The target is a calcineurin-like phosphoesterase domain-containing protein from Sulfolobaceae.

Target sequence: MAIMALITRLPCENSLIEKINSLNVDYVVGLGDVECPQFLRDFYGILGEMDNITTMKYLKNTGKLIESSFLTFSTNFSNITITHFPPRLEYGSLIVRNQILTNSPKIVFHGHSEVQKIYNLGLTKIVSIGSGEKGYYVIYDSNMNEIILKRSSH

Starting binder: MTKEEIVKRMIEAYVKQRKENPGGEYAATDEEIFEYYKSMIAFYAKLLGLDPEAALKELEKVR

This is the structural model for those sequences.
Amino acid sequence: MAIMALITRLPCENSLIEKINSLNVDYVVGLGDVECPQFLRDFYGILGEMDNITTMKYLKNTGKLIESSFLTFSTNFSNITITHFPPRLEYGSLIVRNQILTNSPKIVFHGHSEVQKIYNLGLTKIVSIGSGEKGYYVIYDSNMNEIILKRSSH
Amino acid sequence: MTKEEIVKRMIEAYVKQRKENPGGEYAATDEEIFEYYKSMIAFYAKLLGLDPEAALKELEKVR
Repeated sequence: MAIMALITRLPCENSLIEKINSLNVDYVVGLGDVECPQFLRDFYGILGEMDNITTMKYLKNTGKLIESSFLTFSTNFSNITITHFPPRLEYGSLIVRNQILTNSPKIVFHGHSEVQKIYNLGLTKIVSIGSGEKGYYVIYDSNMNEIILKRSSH
Repeated sequence: MTKEEIVKRMIEAYVKQRKENPGGEYAATDEEIFEYYKSMIAFYAKLLGLDPEAALKELEKVR
């Protein structure tokens, strides 16, 4: 059971890193394209399309890479389901969409999209966390099953 | 950014990383860099509904 901050598309900028590190959470979970994860506290994450081999090697060699074939499903990290691309036809992945419809997880968090929102796909609640570059992040409390949409610097 | 533009940027990232591949703790050989980007580009092209073989042909042009 954990409280976590979910982020994606976070550039390696001191102010953004300091904000994330200041959060009162147990883990920081990356949904891809998080630069400089070595400067983030208690970070674990998946890769996104813009992550280079240096990031991959760092995460893998330090045991911080959440590994998956296509769609990251619940692992030992508080049983969350995460993916990088949104589950839709435009600007996303139909493969992710079909896996969600087939497996019907309760909640899926995704990145890549600029829009922070909560919506439904079948029986699944979908959380688009928004771009870290624009200050968006999500707090998830797995004990209370609570999702809090956040944006730094209003 | 279109799905095709995403794959193009991944190919450009391969070229950049190969060119800027200094040594160090997480250094990679030219072959490791190519295989990483080959794997990532094929995976993301498929995930986005693009043709992975076409994307890999574009990658080979800059190897």

Nothing here is measured: all structures and effects on binding are computed predictions.

## Step 1

Q: Do M to V at position 1, Y to V at 26 and Y to I at 36 affect binding?

A: Yes, they greatly weaken predicted binding, leaving no reliable pose. In the starting binder, M1 grazes target Y91, and loop residue Y26 rests against target K57, Y58 and N61. Y36, in helix 2, hydrogen-bonds to the target's D51 backbone and packs against its N52, I53 and M56. Either lost ring could matter.

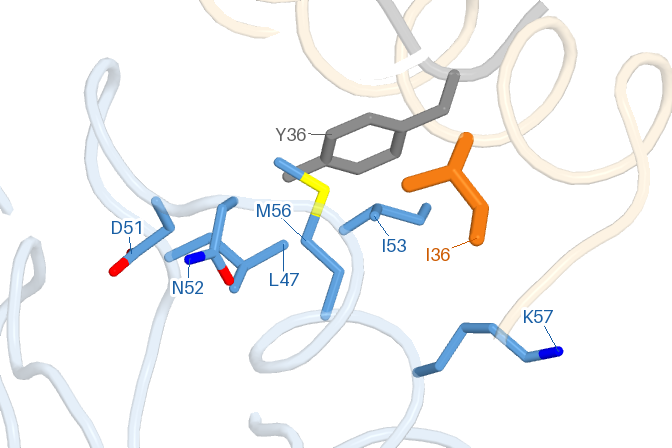
Y to I at position 36 near target D51, N52, I53 and M56, with the old side chain gray, the new orange and target residues blue. These views use one predicted model apiece and draw its polar contacts as dashes; the text goes by what most predictions agree on, which may be fewer bonds.

## Step 2

Q: Are A to M at position 27 and M to F at 40 an upgrade?

A: No, they are a large predicted downgrade. Binder residue 27 keeps its backbone hydrogen bond to target K57, and F40 extends helix 2's contact from target L47 to G48 and E49. However, binder Y26 loses its packing, suggesting that added bulk displaces the loop.

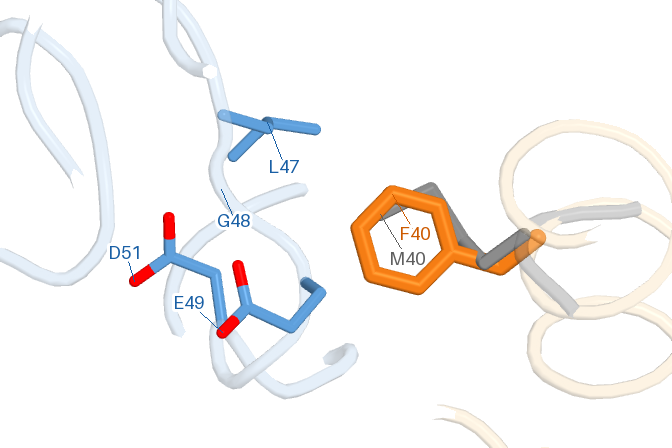
M to F at position 40, with target L47, G48 and E49.

## Step 3

Q: Is Y to L at position 36 beneficial for engaging the target?

A: No, it is predicted to be highly detrimental, and no dependable pose emerges. This lone mutation isolates binder Y36. Leucine is hydrophobic but lacks the broad ring and the hydroxyl that reaches target D51, so hydrophobicity alone appears insufficient.

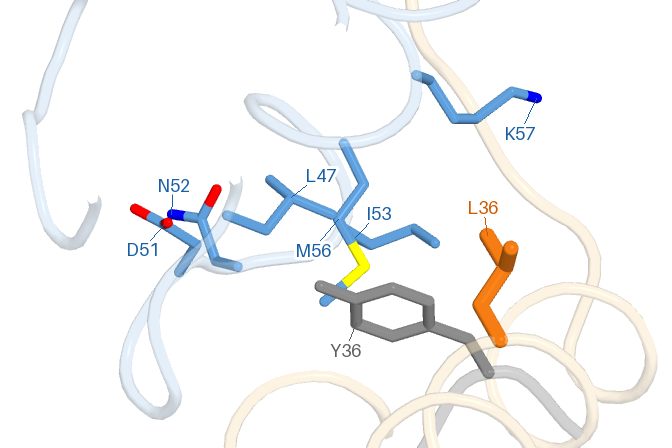
Y to L at position 36, with target D51, N52, I53 and M56.

## Step 4

Q: Do Y to I at position 26, A to D at 27 and Y to N at 36 compromise binding?

A: Yes, modelled binding is severely compromised, and the binder's placement becomes uncertain. Asparagine can hydrogen-bond but is probably too short to replace binder Y36. The loop mutations beside target K57 may also contribute.

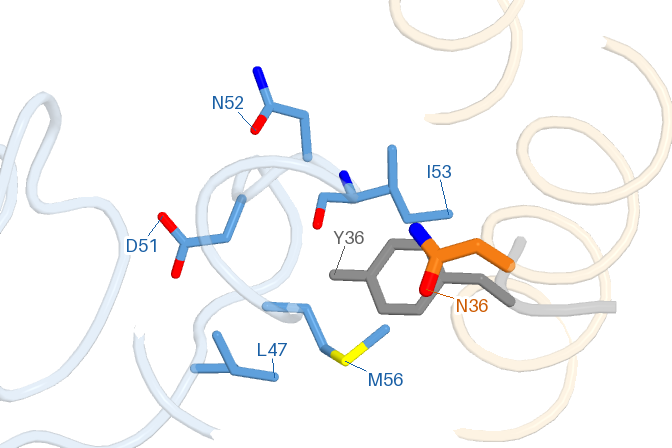
Y to N at position 36, with target D51, N52 and I53.

## Step 5

Q: Which way does affinity move with K to S at position 3, R to L at 9 and Q to V at 17?

A: Sharply downward, in the prediction. All three sit in binder helix 1. L9 still contacts target M50, but S3 loses the hydrogen bond to target L89's backbone. Nonpolar V17 only brushes target N52 and I53, giving up hydrogen bonds to I53 and T54. These polar losses may explain the drop.

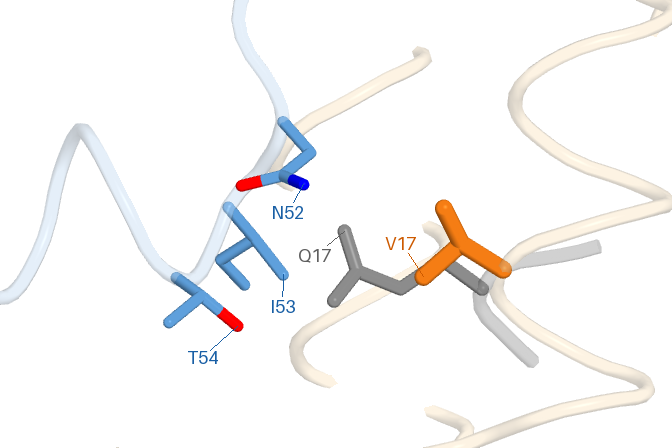
Q to V at position 17, with target N52, I53 and T54.

## Step 6

Q: Does Y to K at position 36 do anything to binding?

A: Yes, it drastically weakens computed binding, with no trustworthy pose. Lysine can donate hydrogen bonds, but its flexible, charged side chain is probably a poor substitute for a ring against target I53 and M56.

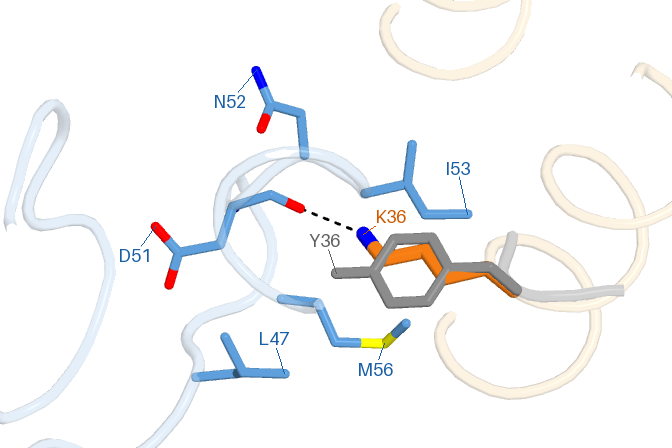
Y to K at position 36, with target D51, I53 and M56.

## Step 7

Q: Do A to Q at position 27, I to Y at 33 and Y to N at 37 improve on the best design so far?

A: No, they are a predicted downgrade. Binder Q27 retains the backbone bond to target K57. In helix 2, Y33 packs more fully against target I53, while N37 loses a faint contact. Binder Q17 loses its hold on I53, perhaps crowded by the new ring, and R9 leaves target M50.

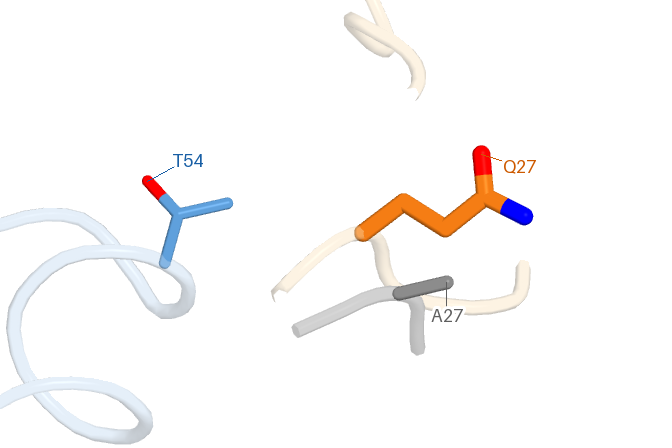
A to Q at position 27, with target T54.

## Step 8

Q: Is engagement helped by Y to M at position 36 and L to G at 47?

A: No, the model finds them very harmful and cannot settle on a pose. Besides losing Y36, the binder gives up its L47 side chain, which lies against target F85, S93 and I95. Glycine may also loosen helix 2.

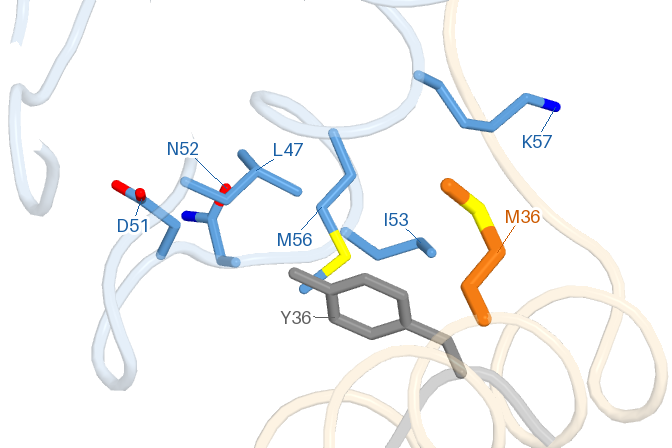
Y to M at position 36, with target D51, I53 and M56.

## Step 9

Q: Does binding suffer with M to I at position 1, A to I at 13 and E to Y at 32?

A: Yes, predicted binding suffers badly, with no convincing pose. Binder M1 and A13 only skim the target, whereas E32 in helix 2 forms a salt bridge with target K57. Losing that charge pair is a plausible, unisolated cause.

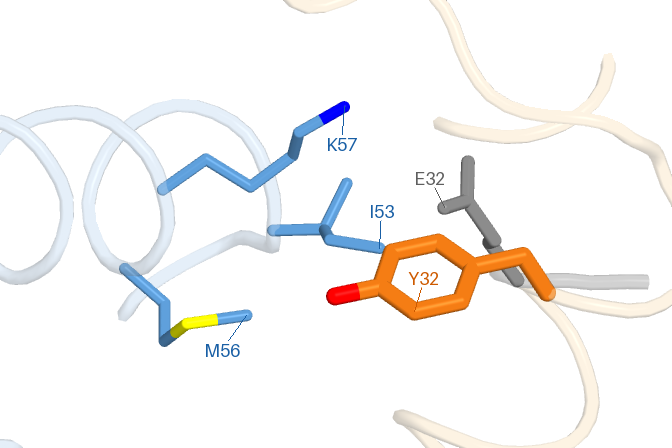
E to Y at position 32, with target I53, M56 and K57.

## Step 10

Q: Where does affinity go with K to V at position 3, A to F at 13 and A to Q at 27?

A: Far downward, the model predicts. Binder V3 trades the bond to target L89 for a backbone bond with E90 and packing against E90 and Y91. Binder F13 meets target M50, and Q27 keeps its backbone bond. These contacts do not explain the decline.

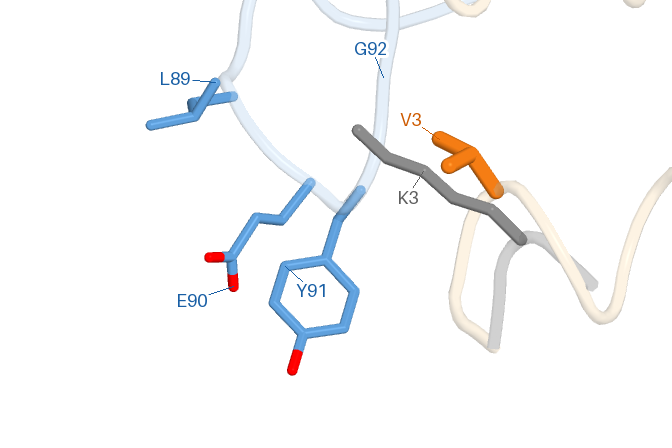
K to V at position 3, with target L89, E90 and Y91.

## Step 11

Q: Do R to K at position 9, E to R at 32 and Y to N at 44 alter binding?

A: Yes, they weaken modelled binding greatly, leaving the pose unresolved. Binder K9 conserves its charge, but R32 could repel target K57. Binder N44 lacks the ring that covers target G48, E49 and F85 from helix 2. Either could be responsible.

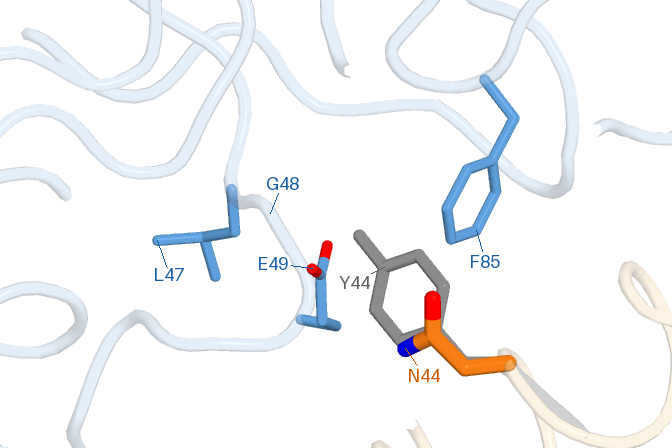
Y to N at position 44, laid onto the earlier pose, with target G48, E49 and F85.

## Step 12

Q: Are K to R at position 3, A to L at 28 and I to A at 33 an upgrade?

A: No, they are a steep computed downgrade without a credible pose. Binder A28 packs against target I53, where leucine may not fit. Trimming binder I33 could remove nearby support, and R3 may not reproduce the bond to target L89.

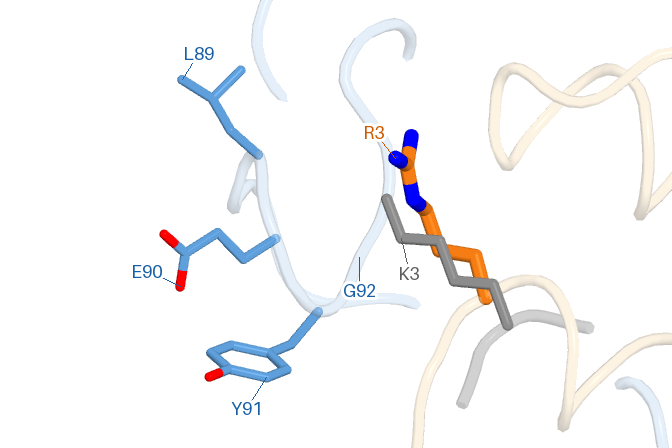
K to R at position 3, with target L89, E90 and Y91.

## Step 13

Q: Can M to F at position 10, A to R at 27 and F to Y at 43 be considered beneficial?

A: No, they are predicted to be strongly detrimental. Binder F10 still meets target E49, R27 keeps the backbone bond to target K57, and Y43 replaces packing on target S69 with a hydrogen bond. The contacts offer no clear explanation.

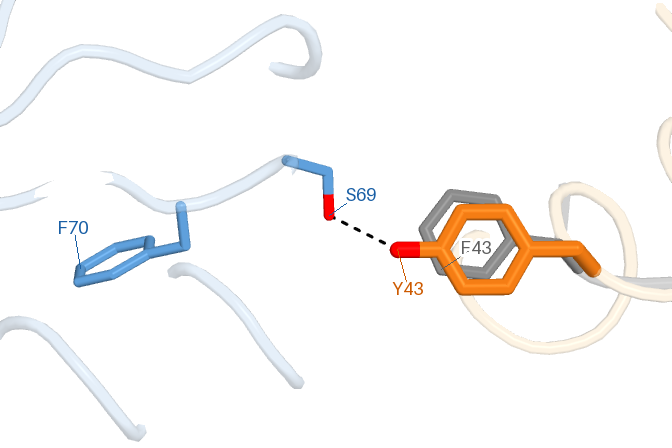
F to Y at position 43, with target S69 and F70.

## Step 14

Q: Do A to G at position 13, Q to D at 17 and K to R at 46 compromise binding?

A: They don't; they strengthen predicted binding and are carried forward. Binder D17 keeps the packing on target N52 and I53 and the I53 backbone bond, though not the T54 bond. G13 loses a faint contact with target M50, and R46 still grazes target I95. Binder I33 now packs against I53, possibly reflecting a closer fit, but no single mutation can be credited.

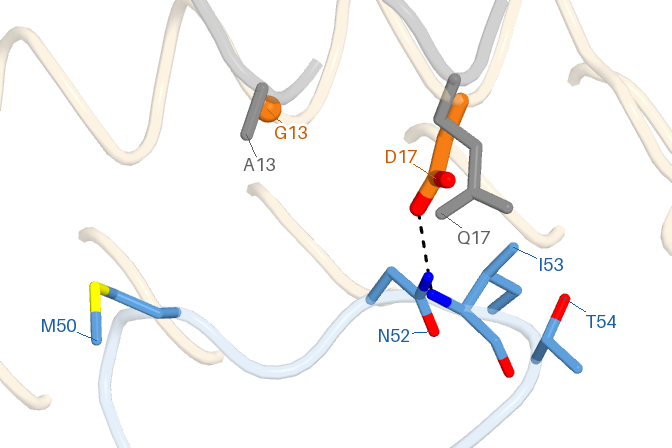
Q to D at position 17 and A to G at 13, with target M50, N52, I53 and T54.

## Step 15

Q: Which direction does affinity take with Y to R at position 26 and L to F at 48?

A: Steeply downward in the model, which finds no firm pose. Binder R26 puts positive charge where a ring lies against target K57 and Y58. Binder F48 may crowd target F85, which leucine already contacts.

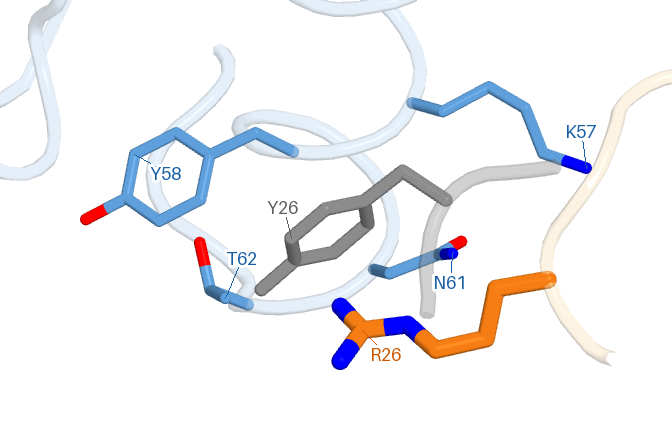
Y to R at position 26, laid onto the earlier pose, with target K57 and Y58.

## Step 16

Q: Do K to Y at position 3, Y to A at 26 and L to E at 47 influence binding?

A: Yes, they weaken it in the prediction. Binder Y3 loses the bond to target L89, and A26 hardly reaches target K57. Binder E47 hydrogen-bonds to target S93 and L94 but gives up target L71 and I95. The polar contacts apparently cannot offset the combined losses.

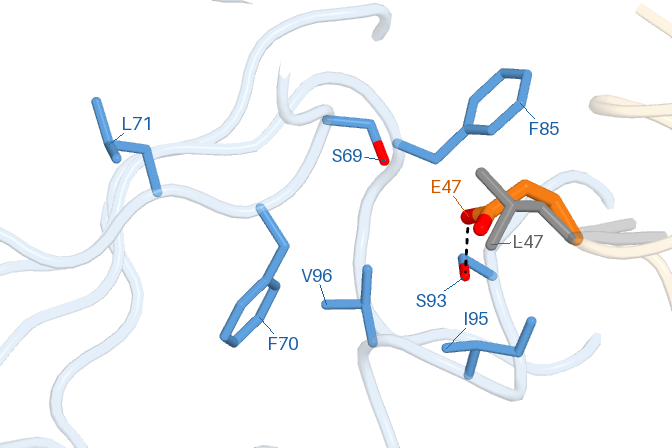
L to E at position 47, with target L71, F85, S93 and I95.

## Step 17

Q: Is Y to F at position 44 an upgrade over the best design so far?

A: Yes, it is a predicted upgrade and is kept. Binder F44 still covers target G48, E49 and F85, while losing contact with F70 and the hydrogen bond to target L47's backbone. That bond may not repay the cost of stripping water from the hydroxyl.

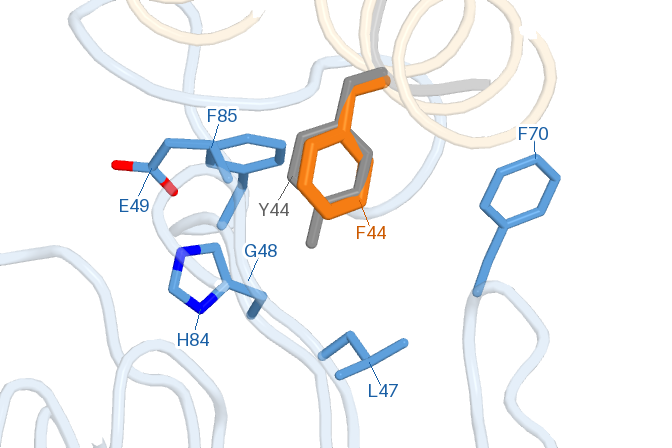
Y to F at position 44, with target L47, G48, E49 and F85.

## Step 18

Q: Are R to T at position 9 and F to L at 43 beneficial for engagement?

A: Yes, they are predicted to be beneficial, and both stay. Binder T9 preserves the contact with target M50. L43 only brushes target S69, where phenylalanine packs against F70 in the preceding design. The contacts do not account for the gain.

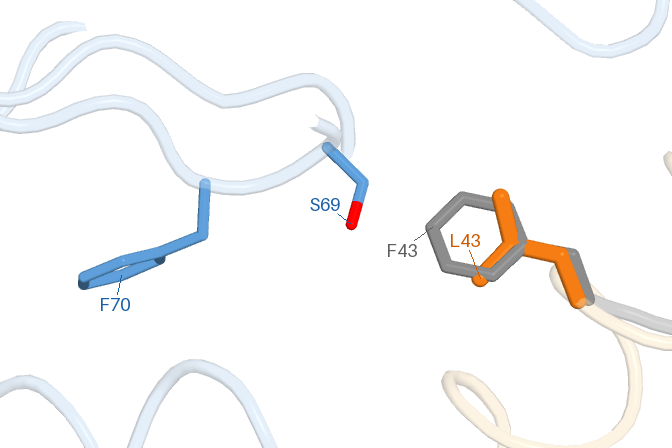
F to L at position 43, with target S69 and F70.

## What the target wants

The best design overall combines steps 14, 17 and 18. It is predicted to bind far better than the start, with a confidently modelled interface.

Final binder: MTKEEIVKTMIEGYVKDRKENPGGEYAATDEEIFEYYKSMIALFARLLGLDPEAALKELEKVR

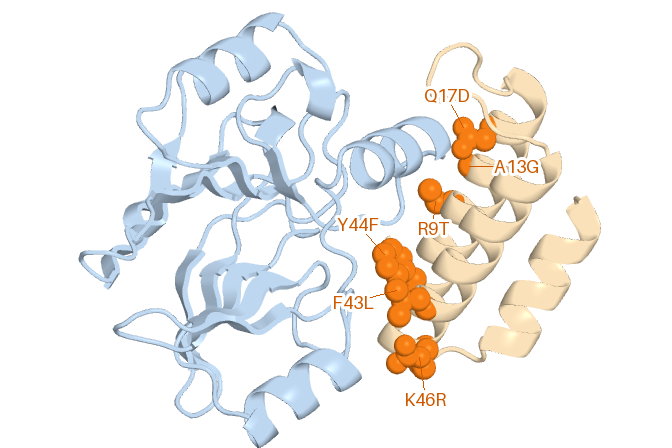
The final complex, with the target pale blue, the binder pale orange and side chains that differ from the start as orange spheres.

Most clearly, the predictions favor tyrosine at binder position 36, bonding to target D51's backbone and covering N52, I53 and M56. Leucine or lysine alone sharply lowers predicted binding. At binder position 44, they favor phenylalanine over tyrosine against target G48, E49 and F85.

Evidence elsewhere comes from grouped mutations. It favors keeping the binder's Y26 ring against target K57 and Y58, acidic E32 opposite K57, K3 by target L89, and leucines 47 and 48 against target F85. Binder position 17 appears to suit a polar side chain that bonds to target I53's backbone, while smaller residues are accommodated at 9, 13 and 43.

The predictions discourage positive charge facing target K57 and larger side chains at binder positions 13 and 27. Extra contacts alone do not ensure better predicted binding.